# A minibinder for a Macrococcus DUF2493 protein

Our target is a DUF2493 domain-containing protein from Macrococcus, possibly just one domain of it.

Target sequence: MALTLSDVSLIEKALDQLVKLMSLKHPCIEDIVIGCQRKPEDYAVALSIKEAWEQRGGFNSEGGTVLDIVCWNEQSSSFNKYCSRIARHHPDAFVVVGMTAGFKEINRRLHKCSELTAEQTYVLGNRDGSLDSLFFHQLTGVSWTGEAWRMSQLQTIT

We start from this 85-residue minibinder: SREKIRKIFEDMLEDIKKIAKGNPELEELVEELRPKLEEALKEGKSAKEIMRILFDYAEAKGEKADPEAWEKIAAVFNAAKERLQ

Modelled complex:
């Protein structure tokens, strides 16, 4: 995220759209893990996702639960420990702040070491076409301006 | 209350029925959901458990049958969720 969000709450619109997107995908999503690169700006966004989810997510008026916020070092030689930390919670969904290089490594591994699928992973941040989305079937997200997007192409059928 | 839960889910199925009109696979889906609702109510299942049973069944059959209608059906499930809150 190349952000200088000094005095704007544009993220609030994107947060609302993210919660709506997740609810439409499955109304019973409740317990989630949030992930981000280890940067103060990204962690602040993760905390905002947590607040929004605990207020408006989940089933009934009880709200959703954020089981953990996992912050990784983008320069790590191995992302296995972060994948293990996410997976041990058995979350209903994984929500990530931005499509960073670290996220791409985690996403690729997470489906091998857990029951989480790409369809249970949600991105807050702009779509990054360099990810070769065909291998991340149904990865979805909401851009910083609040527009929903999906990695899978409707024209993958041709 | 149990009566409120029943009414909300029965209203949900009627809304889905309106969307399914004219599509035999979706019309069959609605008719399959009715007894699942009745069984879950009889077994004393919570509103969340009922929602999970019905949504998982509907998604497994309905999304493939008519993806455009499925978006509207998913919205109906979420409207029912909001009423349960």
């Amino acid at each position: 995220m190349a952000l200088t969000l000094s005095d704007v709450s544009l993220i609030e619109k994107a947060l609302d759209q993210l919660v709506k997107l997740m609810s439409l995908k499955h109304p019973c999503i409740e317990d989630i893990v949030i992930g981000c690169q280890r940067k103060p700006e990204d962690y602040a966004v993760a905390l905002s996702i947590k607040e929004a989810w605990e207020q408006r997510g989940g089933f009934n008026s009880e709200g959703g639960t954020v089981l953990d916020i996992v912050c990784w070092n983008e320069q790590s030689s191995s992302f296995n420990k972060y994948c293990s930390r996410i997976a041990r919670h058995h979350p209903d969904a994984f929500v990530v702040v931005g499509m960073t290089a670290g996220f791409k490594e985690i996403n690729r591994r997470l489906h091998k070491c857990s029951e989480l699928t790409a369809e249970q992973t949600y991105v807050l941040g702009n779509r990054d076409g360099s990810l070769d989305s065909l291998f991340f079937h149904q990865l979805t997200g909401v851009s910083w301006t609040g527009e929903a997007w999906r990695m899978s192409q409707l024209q993958t059928i041709t | 209350s149990r009566e409120k839960i029943r009414k909300i889910f029965e209203d949900m199925l009627e809304d889905i029925k309106k969307i399914a009109k004219g599509n035999p696979e979706l019309e069959e889906l609605v008719e399959e959901l009715r007894p699942k609702l009745e069984e879950a109510l009889k077994e004393g299942k919570s509103a969340k458990e009922i929602m999970r049973i019905l949504f998982d069944y509907a998604e497994a059959k309905g999304e493939k049958a008519d993806p455009e209608a499925w978006e509207k059906i998913a919205a109906v499930f979420n409207a029912a969720k909001e009423r349960l809150q």

The site on the target runs from helical Ser23, Leu24 and Lys25 into a loop carrying His26, Pro27, Cys28 and Glu30, with Gly58 and Phe59 on another loop. The binder meets it with helix 3, helix 4 and its C-terminal tail.

Every structure and binding outcome here is a prediction from a modeled interface, not a measurement. Each step mutates the current lead, our best design so far, and is compared with it.

## Helix 3 and the target's loops

We begin with p.Lys48Arg and p.Phe55Trp, and this binder is predicted to be a much weaker hit than the current lead. In the lead, binder Lys48 forms a salt bridge with target Glu30 and lies against Cys28 and Phe59, while Phe55 covers target Lys25, His26 and Pro27. The variant has no reliable pose. Both replacements keep the chemical class but add bulk, so either might fit poorly.

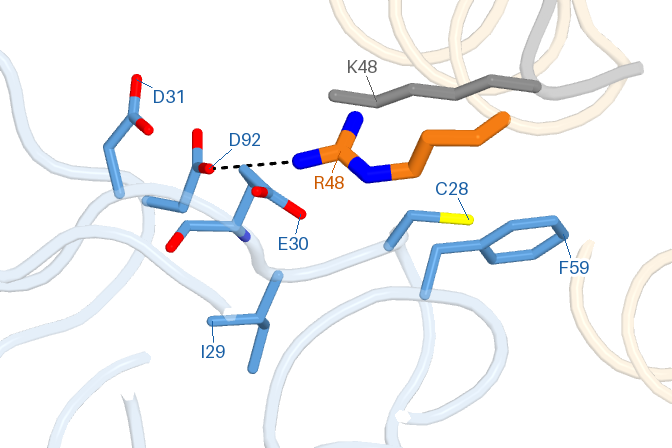
Here is p.Lys48Arg near target Cys28, Glu30 and Phe59, with the old side chain gray, the new one orange and target residues blue. The close-ups each come from a single predicted structure, whose polar contacts are dashed; the text goes by what most predictions agree on, which may be fewer bonds.

According to the prediction, p.Met51Phe with p.Leu84Thr makes the binder far worse at holding the target. Binder Met51 nestles among target Pro27, Cys28 and Phe59, and Leu84 in the tail also touches Phe59. The model cannot place this variant with confidence. A rigid ring may not fit where flexible methionine does, or threonine may offer too little nonpolar surface.

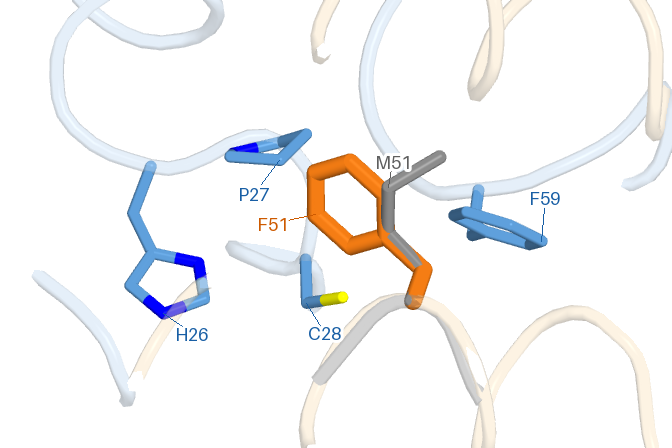
The p.Met51Phe variant is laid onto the earlier pose, beside target Pro27, Cys28 and Phe59.

## Around the target's Ser23 and Leu24

The p.Asn78Glu variant is predicted to keep roughly the same affinity. On binder helix 4, Asn78 hydrogen-bonds to the backbone of target Ser23 and touches both Ser23 and Leu24. Glutamate retains only the packing against Ser23, which suggests that this hydrogen bond is dispensable here. We stay with asparagine.

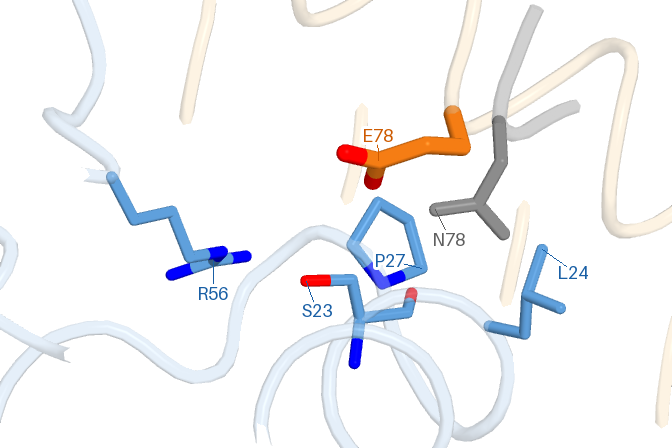
This view shows p.Asn78Glu with target Ser23, Leu24 and Pro27.

With p.Arg52Phe and p.Asn78Asp, the modeled hold on the target loosens sharply. In the lead, Arg52 of binder helix 3 rests on target Cys28, and Asn78 bonds to the Ser23 backbone. Phenylalanine removes a flexible positive side chain, and aspartate removes a hydrogen-bond donor. No convincing pose emerges, and we cannot separate their effects.

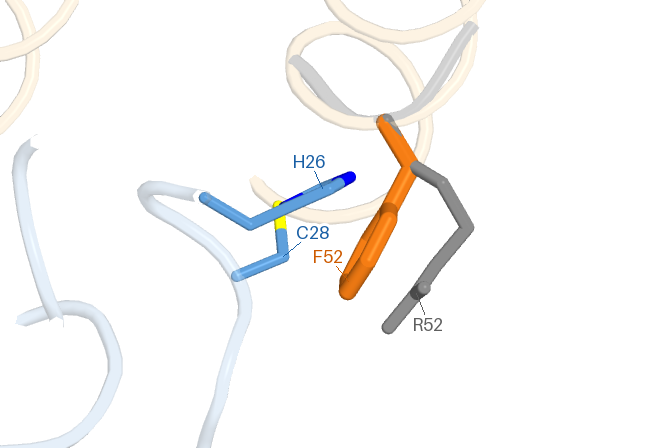
Overlaid on the earlier pose, p.Arg52Phe appears with target His26 and Cys28.

Next comes p.Ala75Tyr, a stronger predicted hit than the current lead. Alanine, on binder helix 4, only grazes target Leu24, whereas tyrosine packs against it. The ring plausibly covers a hydrophobic side chain that a methyl group can hardly reach. Binder Gln85 also gains a hydrogen bond to the backbone of target Gly57. This variant becomes the current lead.

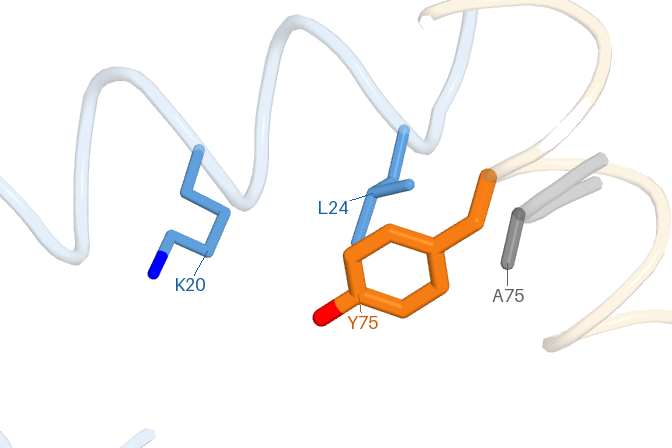
We see p.Ala75Tyr alongside target Lys20 and Leu24.

The model says that p.Arg52Gln with p.Asn78Asp leaves the binder much worse at holding the target. These binder positions again face target Cys28 and Ser23, and again there is no dependable pose. Both pairs remove Arg52 and introduce Asp78, so either could be responsible. Since glutamate was tolerated at 78, negative charge there seems an incomplete explanation.

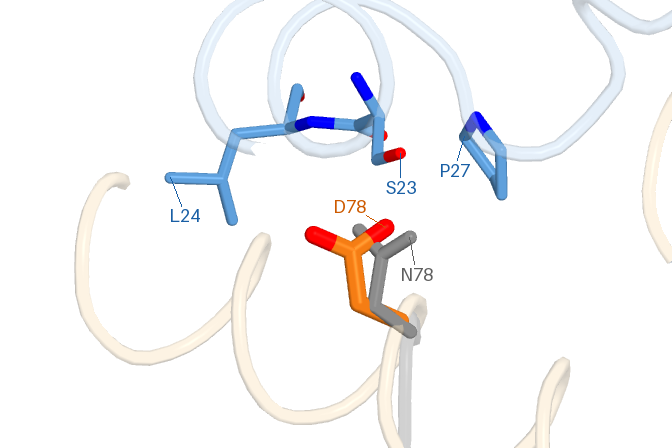
Placed on the earlier pose, p.Asn78Asp is shown with target Ser23, Leu24 and Pro27.

## The two sides of the target's Phe59

The p.Lys48Phe variant suffers a large loss of predicted affinity. Binder Lys48 does two jobs: its hydrocarbon stem touches target Cys28 and Phe59, and its charged tip pairs with Glu30. A phenyl ring cannot form that salt bridge, and the variant finds no trustworthy pose.

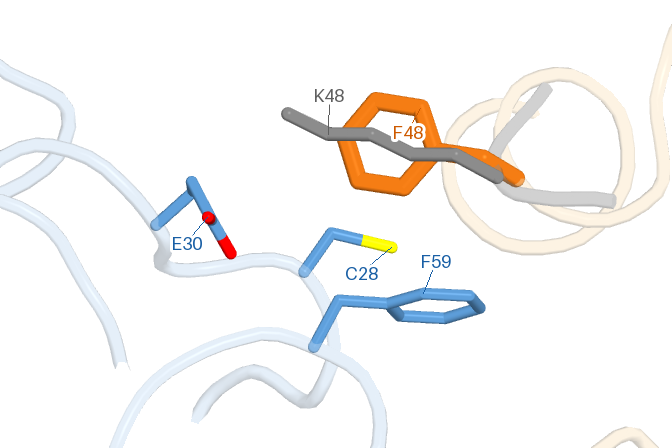
This close-up shows p.Lys48Phe with target Cys28, Glu30 and Phe59.

With p.Lys48Val, the computed hold loosens dramatically. Valine is short, branched and neutral, with neither lysine's reach nor its attraction to target Glu30. The pose is again uncertain, so excess bulk is unlikely to be the whole problem at this position.

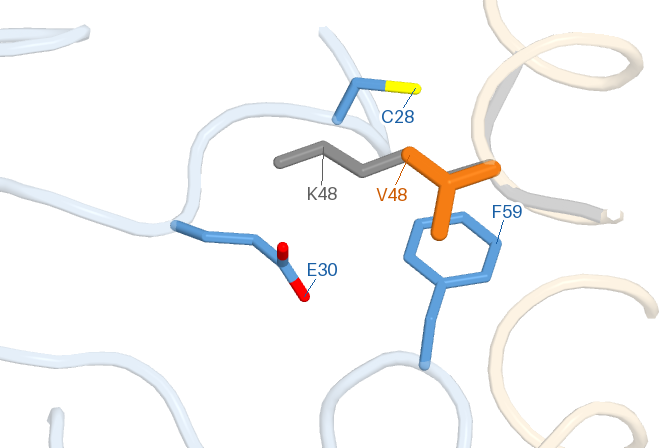
The p.Lys48Val variant is superimposed on the earlier pose, near target Cys28, Glu30 and Phe59.

The binder with p.Gln85His is predicted to be a hit comparable to the current lead. Glutamine, at the binder's C-terminus, touches target Gly57 and Gly58 and hydrogen-bonds to the Gly57 backbone. Histidine touches the same glycines and bonds to the Gly58 backbone instead. That looks like an even trade, and we keep glutamine.

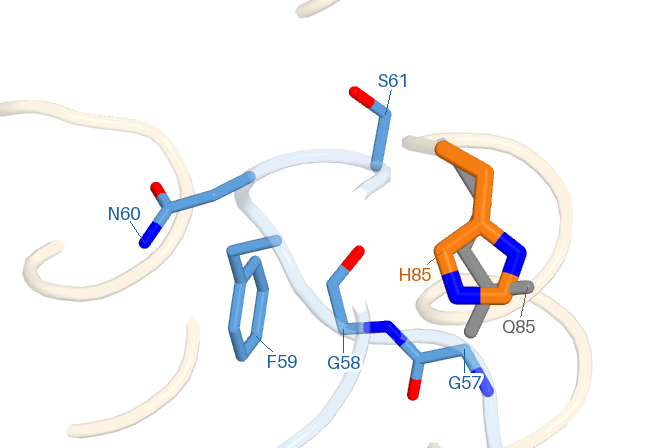
Here p.Gln85His appears beside the target stretch from Gly57 to Ser61.

By the prediction, p.Lys48Leu makes the binder far worse at holding the target. Leucine could in principle mimic lysine's stem against target Cys28 and Phe59, yet no credible pose results. Three nonpolar shapes now give the same answer, pointing to the salt bridge with Glu30. The arginine variant kept the charge, but it also changed position 55, so it cannot test that idea.

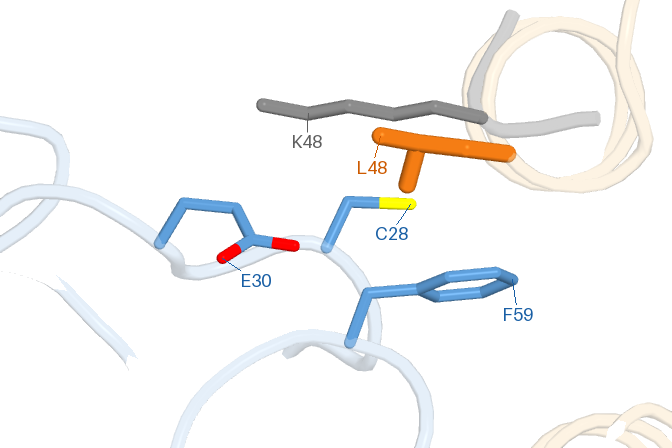
We see p.Lys48Leu with target Cys28, Glu30 and Phe59.

## Helices 3 and 4 and the tail

The variant carrying p.Trp70Phe and p.Tyr75Ala loses a great deal of predicted affinity. Binder position 70 makes no consistent target contact with either ring, while alanine at 75 gives up the packing on target Leu24. Elsewhere, binder Arg52 gains a salt bridge to target Asp92, while Lys48 loses its contact with Cys28. The result fits a role for Tyr75, though changing Trp70 could also disturb the binder's own structure.

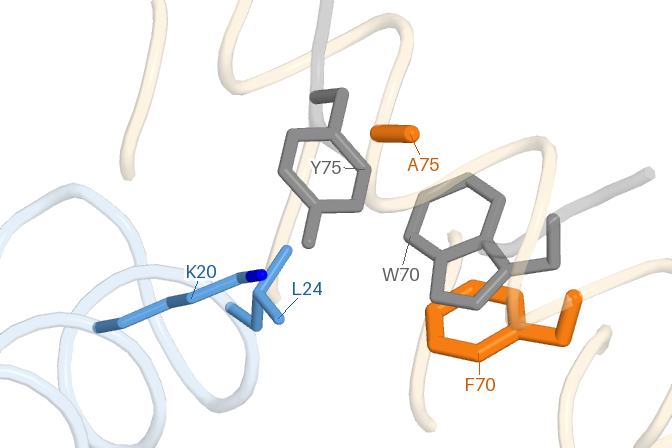
This view shows p.Tyr75Ala and p.Trp70Phe, with target Lys20 and Leu24.

With p.Glu59Gln and p.Leu84Val, the predicted hold tightens. Glu59 on binder helix 3 only brushes target Lys25, and neutral glutamine brushes both Lys25 and His26. Valine at 84 keeps leucine's contact with target Phe59.

The larger differences lie elsewhere. Binder Arg52 gains a hydrogen bond to the Cys28 backbone, and Asn78 and Lys81 each gain one to Ser23. Lys81 also no longer sits near the like charge of target Arg56, while Gln85 loses its hold on Gly57. A subtle reseating may explain the gain, but neither mutation can be credited alone. Both go forward in the current lead.

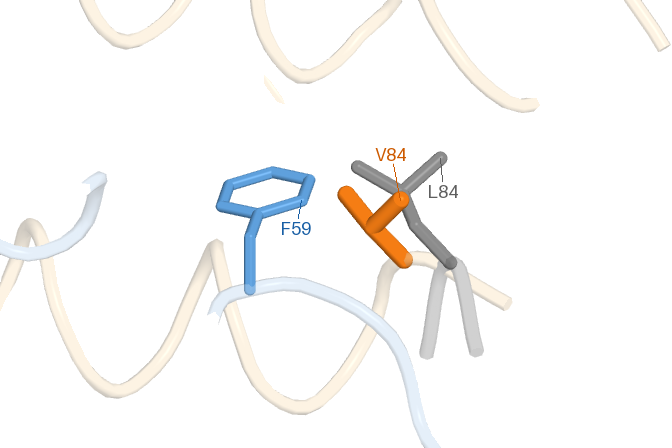
Here p.Leu84Val is drawn with target Phe59.

The binder with p.Tyr75Met and p.Lys81Trp is a far weaker predicted hit. In the lead, Tyr75 covers target Leu24. Lys81, also on helix 4, hydrogen-bonds to target Ser23 and the backbones of Pro27 and Gly58, while lying against Pro27 and Phe59. Bulky tryptophan is unlikely to reproduce that network, and methionine lacks tyrosine's flat face. Without a reliable pose, we cannot divide the blame.

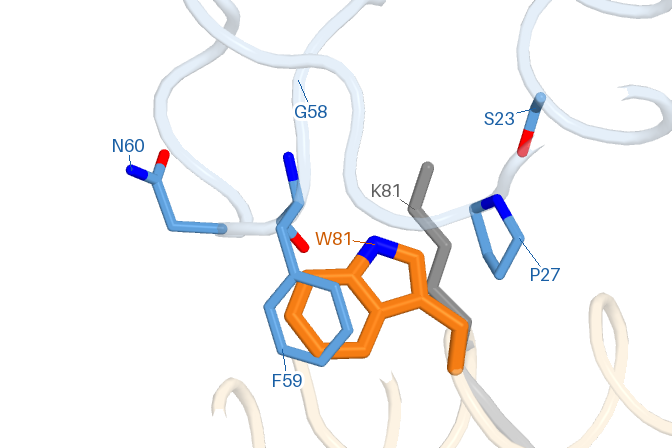
Laid onto the earlier pose, p.Lys81Trp appears with target Ser23, Pro27, Gly58 and Phe59.

In the model, p.Tyr75Phe makes the binder worse at holding the target. Both rings pack against target Leu24, so the contacts do not explain the drop. The hydroxyl appears to matter, although it has no identified partner. Tyrosine stays.

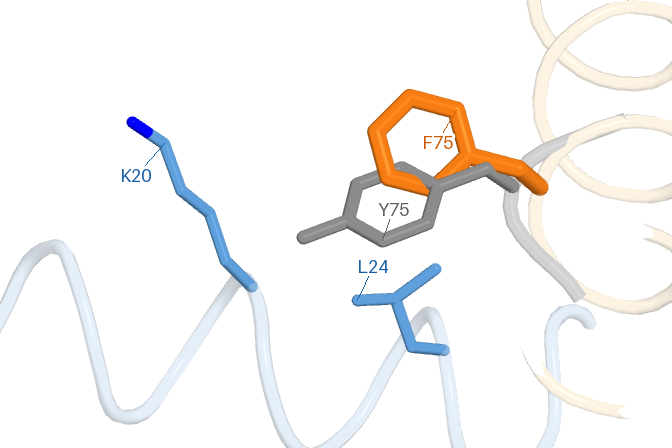
This close-up shows p.Tyr75Phe beside target Lys20 and Leu24.

The variant with p.Asp56Thr and p.Glu63Ala loses substantial predicted affinity. Both sit on binder helix 3. Asp56 hydrogen-bonds to target His26, whereas threonine makes no lasting contact. Glu63 has no regular partner, and alanine only skims target Glu119. Binder Met51 also loses Pro27 and Phe59, and Asn78 shifts its backbone bond from Ser23 to Leu24. Losing the His26 bond may let the binder slip, though neither mutation is tested alone.

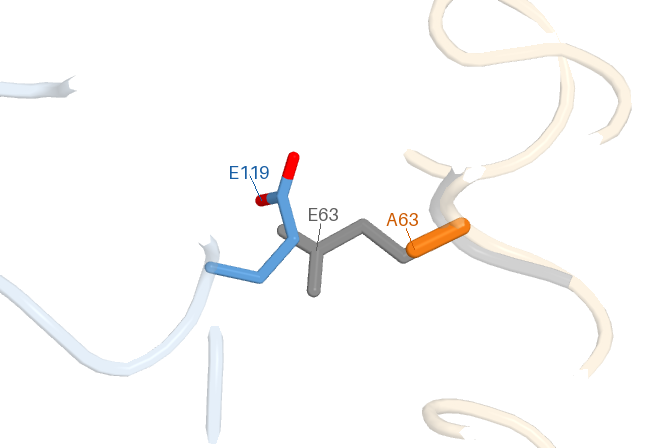
With the old binder laid onto the new pose, p.Glu63Ala is shown near target Glu119.

With p.Gln59Trp and p.Val84Leu, the computed hold loosens greatly. In the lead, binder Gln59 lightly touches target Lys25 and His26, and Val84 rests on target Phe59. The variant has no clear placement. Earlier leads accommodate Leu84, so tryptophan crowding the edge is the likelier explanation, though it remains an inference.

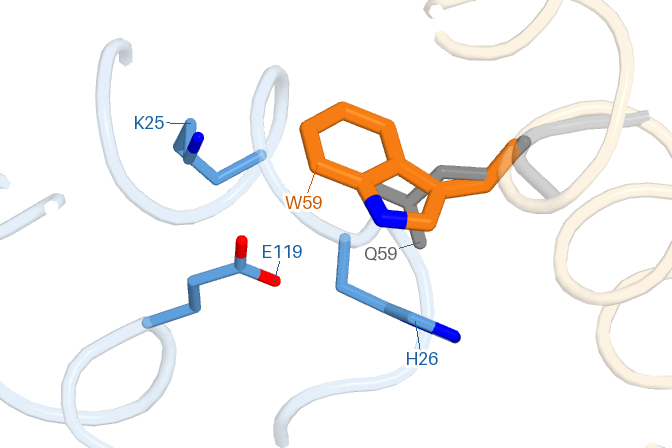
Superimposed on the earlier pose, p.Gln59Trp appears with target Lys25, His26 and Glu119.

## The whole interface

The best design carries p.Glu59Gln, p.Ala75Tyr and p.Leu84Val. It is predicted to bind far better than the starting design, with a confidently modeled interface.

Final sequence: SREKIRKIFEDMLEDIKKIAKGNPELEELVEELRPKLEEALKEGKSAKEIMRILFDYAQAKGEKADPEAWEKIAYVFNAAKERVQ

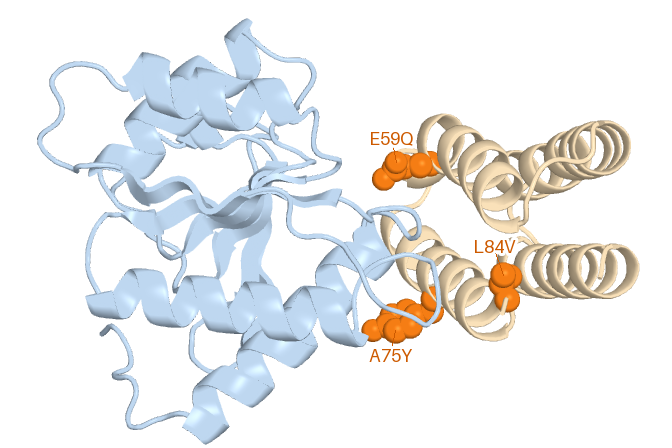
The final complex shows the target in pale blue and the binder in pale orange, with side chains that differ from the start as orange spheres.

So what does this target want? The predictions favor a nonpolar center, with binder Ala47, Met51, Phe55 and Val84 spread over target Pro27, Cys28, Phe59 and their neighbors. Around it they favor polar partners: Lys48 for target Glu30, Arg52 for the Cys28 backbone, Asp56 for His26, and Lys81 for Ser23 and nearby backbone. Apart from Lys48, these polar positions are only changed in pairs, so their individual importance is less certain.

Over target Leu24, the predictions favor tyrosine at binder position 75, ahead of alanine or phenylalanine. Gln59 and Val84 are favored as a pair, while position 78 tolerates glutamate and position 85 histidine. They argue most clearly against a nonpolar residue at 48, and more tentatively against aspartate at 78 or larger aromatic side chains at 51, 52, 55, 59 and 81.